# Substitutions in a minibinder against a Pseudomonas HIT domain protein

The target is a HIT domain-containing protein from Pseudomonas, and the sequence used here may be just one domain of it. The site combines the target's N-terminal strand, a helical surface of aromatic, aliphatic and charged side chains, and neighbouring loops that carry several arginines.

The binder has 86 residues and meets this site mainly through two helices and a short strand. Every structure and outcome here is computed, and none comes from measurement.

Target sequence: MRIVVRAMKKCNVCQELHSATIEGCDPRYQALVDSRQNIIHESPDFVVLPSLGPLNDSHVMIVPKAHINNFSVIPDAKLVQVRMIAQALSSYVELRHGKSLVFFESGAGVRSNHSGGCIVHAHIHCVYEHEEFERRLFQEIDFQESGLSWYNGADGDLGYVWYKSGKGKAVLCNNPQLPSQFLRYVYSMSAGDIRFWNWRRHNNIEGVLKVVECYKGFQKYIETSQSIPE

Starting binder: MVKLKDLPPSLRAILLARLRKAPRFFKAEIGSREPTKEEEKQFLDLIADTAEDFINANRDEIFSDDDDDLFELDEDDLEEIYNFPQ

Predicted starting complex, target first:
């Protein structure tokens, strides 16, 4: 048995943000991107998008509009938007679906980028909280608290894993030396559904459409409620 | 085709360091039972995706103009990765 891979590189997030043609994409999803119906929410500097190969119908990503490697290099004044979006997502899902969310980032380090080309577009995953996922993740990764601003102590050059439950403190581990897509893999193994965690091999466009439907009322919700909780 | 043994030693060490948690996690999840065919496939896909990201990040150091841009982990490589001491 052997593994053979080919060197290729694409930034799917940039393609989605710019309504570009996404190579190998299901035409139904390309139509959604072309019409910007994949945009669940947009702030001045960030968007909320469904994940390709979603882990379940809650799975969205918070992504910067600018092509940036990881969230730790974003000024705190802009990160306020991210924290407000995350809070609004948590409140909406609790209200609408009776469930809690967790957030995590596999922050790409810039140290390995010798050519200065596009490697990874920063994204924070948001999915339903799962007790077994959290337990396993903390067994595999030696986390440290990363403060109320979320990214204290982050090494943006080496990369990191960052995690926060809705009620928990933000935690981070620098340079964890992990396989690609490891957190998605661990989540799927924990939830007992390994069919669709690998977005490169299974886009699961039907699942993406369910995510869009799951957050259908979110834009109206955030517009009416976000000015009140302060 | 470039093989694991053809990598510069420093790059090979980095790739292997990234791969090491996958077999540990998989073994802990499977325990003493036989993995299903789907579980085995998903594990190998995780290894393949990690290798793919690695060769893309280090393309210029791994491939020459005459290369077909292919990288291989053979059965002996996968056994070494799977059995690496914790």
């Amino acid at each position: 048995m052997r593994i053979v891979v080919r060197a290729m590189k694409k930034c799917n997030v940039c393609q989605e943000l710019h309504s570009a043609t996404i190579e190998g994409c299901d035409p139904r999803y390309q139509a959604l991107v072309d019409s910007r119906q994949n945009i669940i929410h947009e702030s001045p500097d960030f968007v909320v998008l469904p994940s390709l190969g979603p882990l379940n119908d809650s799975h969205v990503m918070i992504v910067p509009k600018a092509h940036i490697n990881n969230f730790s290099v974003i000024p705190d004044a802009k990160l306020v938007q991210v924290r407000m979006i995350a809070q609004a997502l948590s409140s909406y899902v609790e209200l609408r679906h009776g469930k809690s969310l967790v957030f995590f980032e596999s922050g790409a380090g810039v140290r390995s980028n010798h050519s200065g080309g596009c490697i990874v577009h920063a994204h924070i995953h948001c999915v339903y909280e799962h007790e077994e996922f959290e337990r396993r993740l903390f067994q595999e990764i030696d986390f440290q608290e990363s403060g109320l601003s979320w990214y204290n102590g982050a090494d943006g050059d080496l990369g990191y894993v960052w995690y926060k439950s809705g009620k928990g403190k933000a935690v981070l581990c620098n340079n964890p030396q992990l396989p690609s897509q490891f957190l998605r893999y661990v989540y799927s193994m924990s939830a007992g559904d390994i069919r669709f965690w690998n977005w490169r091999r299974h886009n699961n466009i039907e699942g993406v459409l369910k995510v869009v439907e799951c957050y259908k009322g979110f834009q109206k919700y955030i517009e009416t409620s976000q000015s009140i909780p302060e | 085709m470039v093989k694991l043994k053809d990598l510069p030693p420093s790059l090979r060490a980095i790739l292997l360091a990234r791969l090491r948690k996958a077999p540990r996690f998989f073994k802990a999840e499977i325990g003493s039972r036989e993995p299903t065919k789907e579980e085995e496939k998903q594990f190998l896909d995780l290894i393949a995706d990690t290798a793919e990201d690695f060769i893309n990040a280090n393309r210029d150091e791994i491939f020459s103009d005459d290369d077909d841009d292919l990288f291989e982990l053979d059965e002996d490589d996968l056994e070494e990765i799977y059995n690496f001491p914790q």

Each mutant is made from, and compared with, the working design, which at first is the starting binder.

## A57S

Binder A57, in helix 2, only grazes target S112. With serine in its place, the mutant ranks about the same. The new side chain brushes target S112, N113 and I119, apparently too lightly for its hydroxyl to matter. Alanine stays.

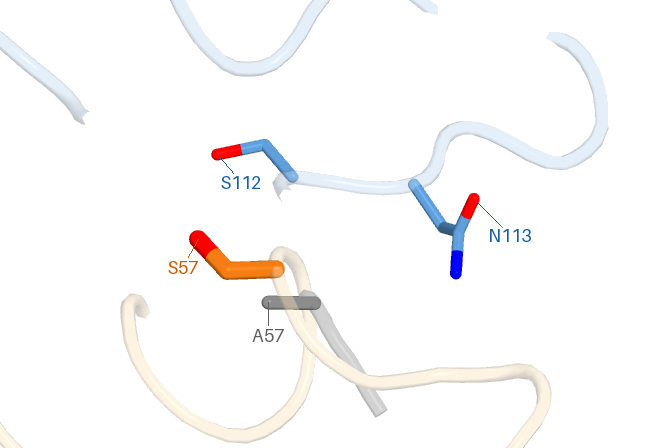
A57S near target S112 and N113, with the old side chain in gray, the new one in orange and target residues in blue. Only one of the repeated predictions is pictured each time, with dashes for its possible hydrogen bonds; the text goes by what most predictions agree on, which may be fewer bonds.

## L46Y and E75R

Binder L46, in helix 2, lies against target P179, F182, Y185 and W197. Binder E75, in helix 3, shares a backbone hydrogen bond with target M1. Tyrosine and arginine at these positions leave the ranking essentially unchanged, and neither is kept.

Y46 retains the leucine's partners except target F182, so the larger ring seems to offer no extra packing. R75 preserves the backbone bond, which needs no particular side chain.

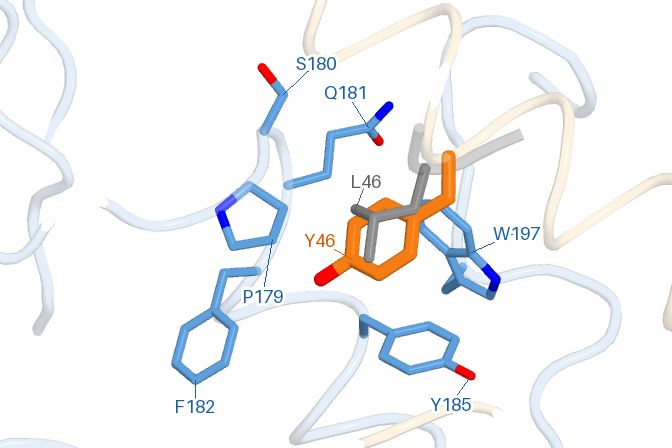
L46Y among target P179, F182, Y185 and W197.

## D49F

Binder D49, in helix 2, forms salt bridges with target R200 and R201 and hydrogen bonds with target Q181 and N198. The phenylalanine mutant ranks roughly level with the working design and is not adopted.

The ring rests against target N198, R200 and R201. Aromatic rings can lie along arginine side chains, and such packing may offset the lost polar bonds.

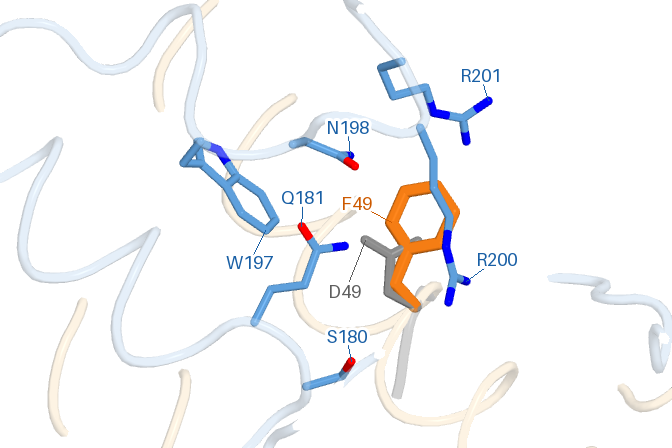
D49F beside target Q181, N198, R200 and R201.

## D45E

Binder D45, a turn earlier in helix 2, makes a salt bridge with target R201. Glutamate keeps the charge and adds a methylene group. This substitution is expected to help, and it enters the working design.

E45 still touches target R201 but trades the salt bridge for hydrogen bonds to target N198 and H202. Longer reach is a plausible reason for the gain. Salt bridges that appear elsewhere, from binder K21 to target E140 and from binder E52 to target R200, may also contribute.

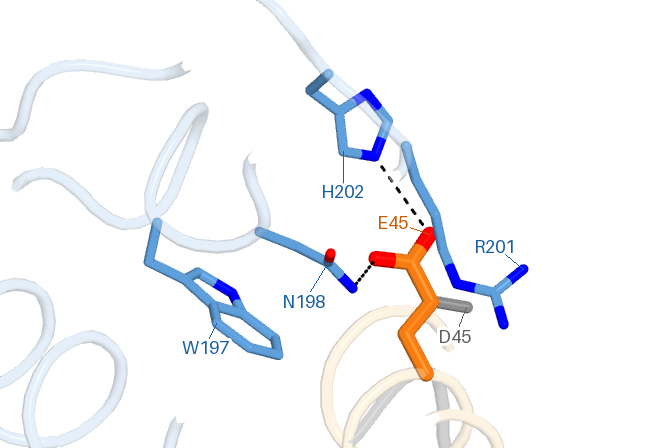
D45E with target N198, R201 and H202.

## K21Y and D68W

Binder K21, in helix 1, touches target L178 and engages target E140 through both a salt bridge and a hydrogen bond to its backbone. Binder D68, in a loop, bonds to target R6 through its own backbone. With both made aromatic, the mutant ranks lower and is dropped.

Y21 hydrogen-bonds to target E140 and packs against target L178, P179 and F182, while W68 keeps the backbone bond. Losing the lysine's charge could be the cost, but so could placing a bulky tryptophan in the loop.

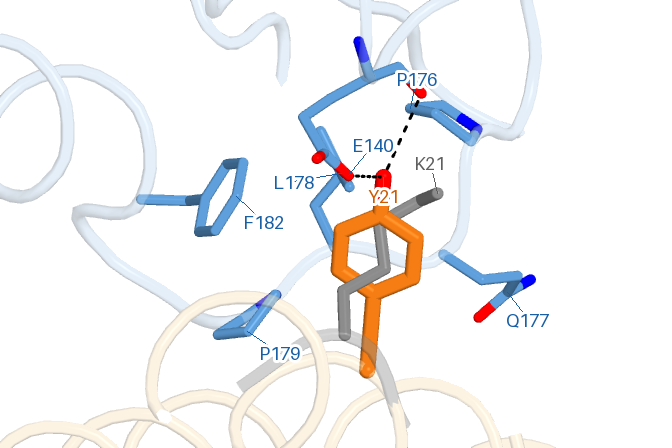
K21Y near target E140, L178, P179 and F182.

## F26E and Y82R

Binder F26, in helix 1, makes glancing contact with target Y185, and binder Y82, in helix 3, has no consistent target partner. Exchanging both rings for charged side chains is expected to hurt, so the working design stands.

Neither new residue settles against the target, and binder K21 loses its bonds to target E140. The rings may support the binder's own fold, although their separate roles cannot be told apart here.

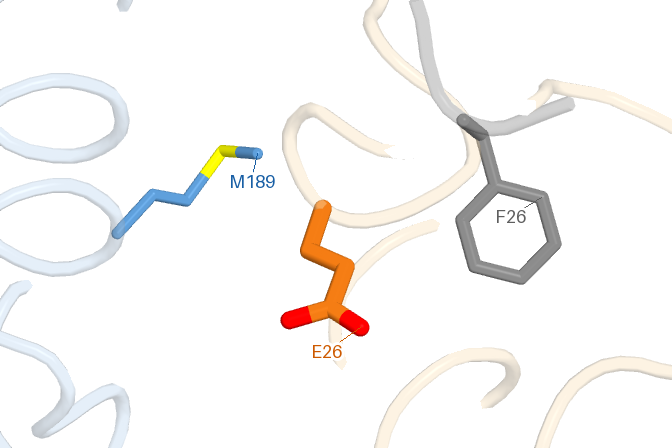
F26E near target M189, with the old binder superimposed on the new pose.

## R59G and E72M

Binder R59, in helix 2, skims target A7, M8 and K9. Binder E72, in the strand, touches target V4 and forms a salt bridge with target R2. Glycine and methionine here make little difference to the ranking and are not retained.

G59 has no lasting target contact, and M72 lies against target R2 without charge pairing. That salt bridge therefore appears dispensable in this setting.

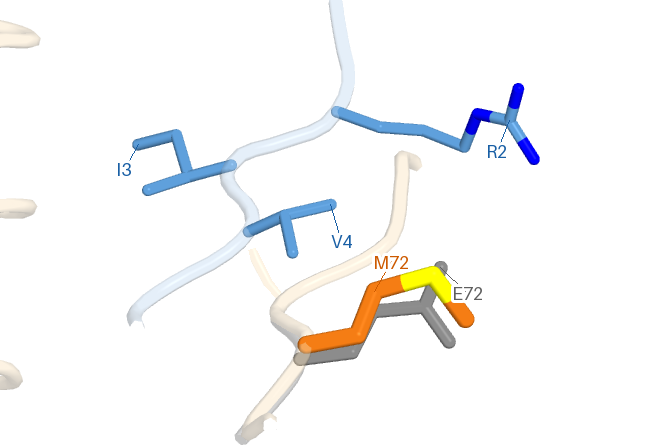
E72M alongside target R2, I3 and V4.

## R18M and N56L

Binder R18, in helix 1, touches target Q177 and hydrogen-bonds to target S180 and the L178 backbone. Binder N56, in helix 2, contacts target A7, M8 and C118 and bonds to the M8 backbone. With both made hydrophobic, the mutant ranks higher and becomes the working design.

M18 rests on target Q177, and L56 on target V5 and M8. Polar groups pay a price for leaving water, so nonpolar packing may be worth more here than the lost hydrogen bonds. Either substitution, or both, could supply the gain.

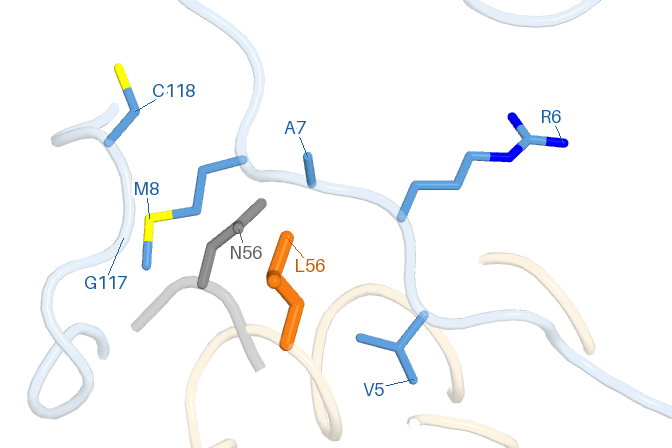
N56L near target V5, A7, M8 and C118.

## M18R and Y82K

Binder M18, which touches target Q177, returns to arginine, while binder Y82, still without a steady partner, becomes lysine. The pair is expected to hurt and is set aside.

R18 adds a hydrogen bond to target Q177, and K82 finds no stable contact. The result could reflect a preference for methionine at position 18. However, both mutants that put a positive charge at position 82 rank lower, so losing the tyrosine is also a credible cause.

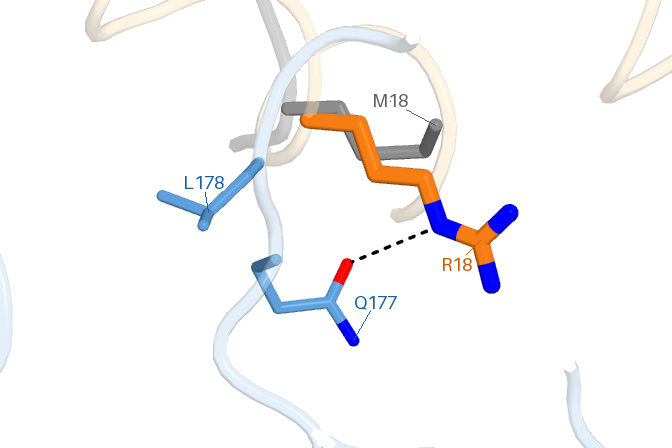
M18R beside target Q177 and L178.

## K21M

Binder K21 now bonds to the backbone of target E140 and lies along target L178, P179 and F182. Methionine offers a similar shape without the charge. This mutant ranks far lower, and lysine stays.

M21 touches all those target residues but cannot donate the hydrogen bond. Tyrosine keeps that bond in an earlier mutant that also ranks lower, albeit with a second substitution. The lysine's positive charge near target E140 may therefore matter as well as its hydrogen bonding.

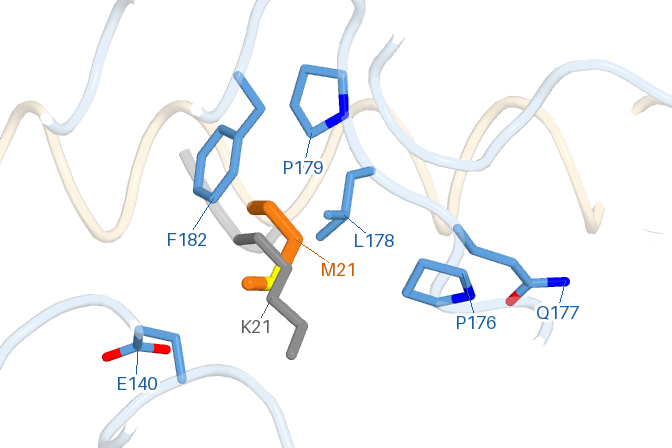
K21M with target E140, L178, P179 and F182.

## E52M

In the working design, binder E52 in helix 2 touches target I3 and forms a salt bridge with target R6. Methionine here is expected to hurt greatly and is rejected.

The mutant cannot be placed reliably on the target, so its contacts cannot be read. One possibility is that the glutamate's charge helps position the target's N-terminal segment.

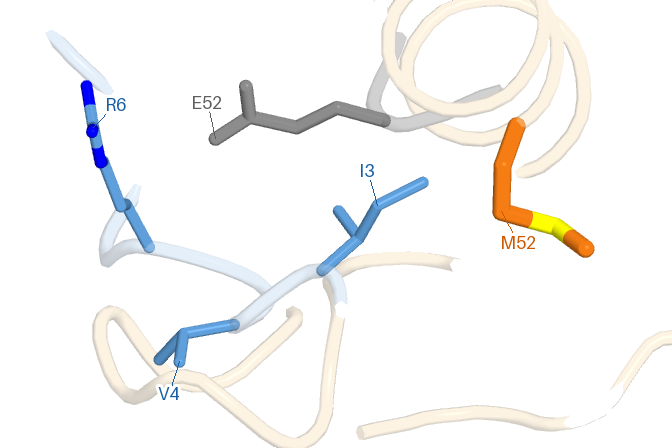
E52M near target I3, V4 and R6, with the mutant superimposed on the earlier design's pose.

## E29M and D60S

Binder E29, in helix 1, pairs with the charge of target R136 and touches target M189. Binder D60, in helix 2, has no regular target contact. The mutant with methionine and serine ranks higher, and both substitutions are carried forward.

M29 lies against target R136 and M189, and binder F26 now reaches M189 too, while S60 remains without a partner. A more continuous hydrophobic patch around target M189 is a likely explanation, though a contribution from D60S cannot be excluded.

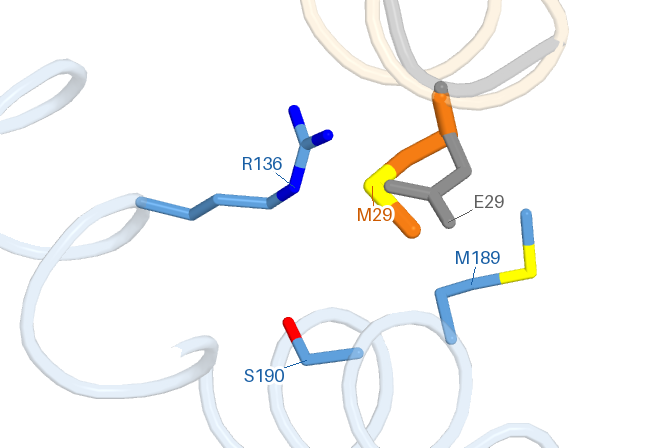
E29M near target R136, M189 and S190.

## R24I and T50F

Binder R24, in helix 1, forms a salt bridge with target E140. Binder T50, in helix 2, sits against target P179 and bonds to the backbone of target S180. With isoleucine and phenylalanine, the mutant ranks much lower and is discarded.

I24 loses steady contact with the target, F50 touches target L178 and P179 without the hydrogen bond, and the binder shifts position. The missing polar bonds, the ring's bulk, or both could be responsible.

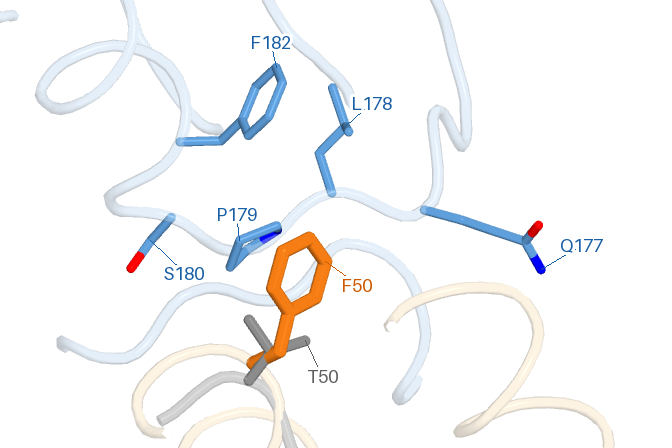
T50F beside target L178, P179 and S180.

## Q42V and F71V

Binder Q42, in helix 2, packs against target I194 and W197, hydrogen-bonding to W197 and to the I194 backbone. Binder F71, in the strand, pairs backbone to backbone with target I3. Valine at both positions is expected to hurt substantially, and neither is kept.

V42 touches target Y185, I194 and W197 but makes no hydrogen bonds. V71 pairs with target V5, as F71 does in the starting binder, so the strands align differently. Either the lost glutamine bonds or the changed strand could explain the drop.

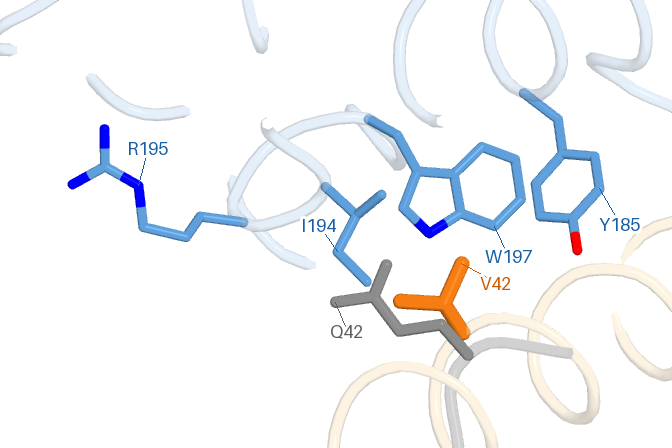
Q42V among target Y185, I194 and W197.

## R24Y

Binder R24, the salt-bridge partner of target E140, now changes alone, to tyrosine. The mutant ranks far lower, so arginine remains.

Y24 rests against target E140 but cannot complement its charge. Both mutants that remove this arginine fall steeply, which suggests that the salt bridge is important and that packing does not replace it.

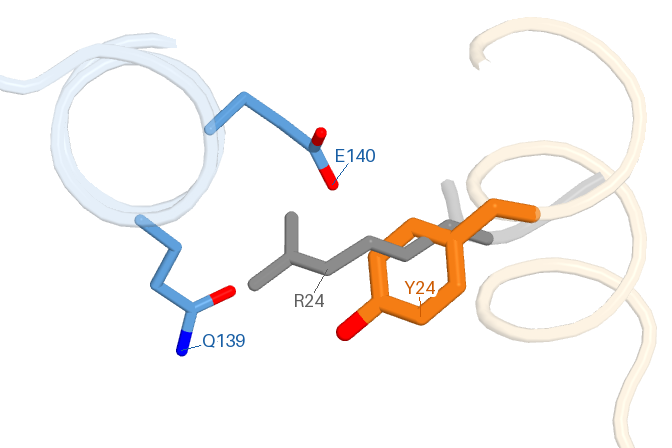
R24Y next to target Q139 and E140.

## The final design

The best design overall carries R18M, E29M, D45E, N56L and D60S. It ranks far higher than the starting binder, and its interface is predicted with confidence.

Final binder: MVKLKDLPPSLRAILLAMLRKAPRFFKAMIGSREPTKEEEKQFLELIADTAEDFILANRSEIFSDDDDDLFELDEDDLEEIYNFPQ

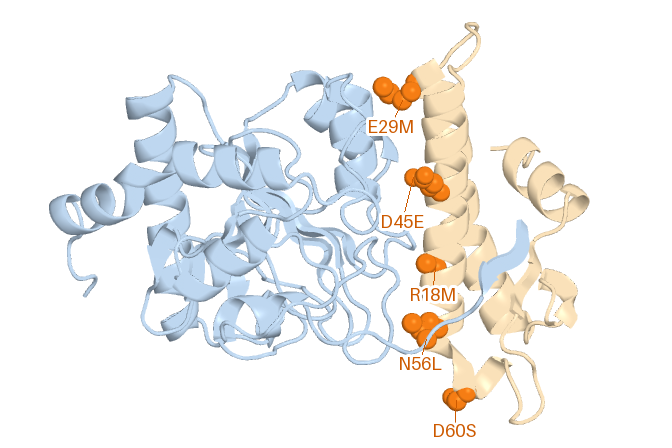
The final complex, with the target in pale blue, the binder in pale orange and side chains that differ from the start as orange spheres.

## What this target wants from a binder

The predictions favor a hydrophobic centre with selected polar contacts around it. Binder F25 and L46 together cover target P179, F182, Y185, V186, M189 and W197, although F25 is untested. The binder's strand pairs with the target's N-terminus through the backbones of binder F71 and L73. Methionines at binder positions 18 and 29 and leucine at 56 are favored too, each on evidence from paired substitutions.

Among the binder's polar residues, single substitutions support lysine at 21 and arginine at 24, near target E140, and glutamate at 45 and 52. Paired substitutions argue less directly for keeping the hydrogen-bonding Q42 and T50 and the aromatic F26, F71 and Y82. Binder positions 46, 49, 57, 59, 72 and 75 tolerate the changes tried, without gain.

The changes most clearly worth avoiding in these predictions put uncharged side chains at binder positions 21, 24 or 52. Yet salt bridges at binder positions 29, 49 and 72 can be lost in mutants that rank as well or higher, so each charge pair has to be judged in its own surroundings.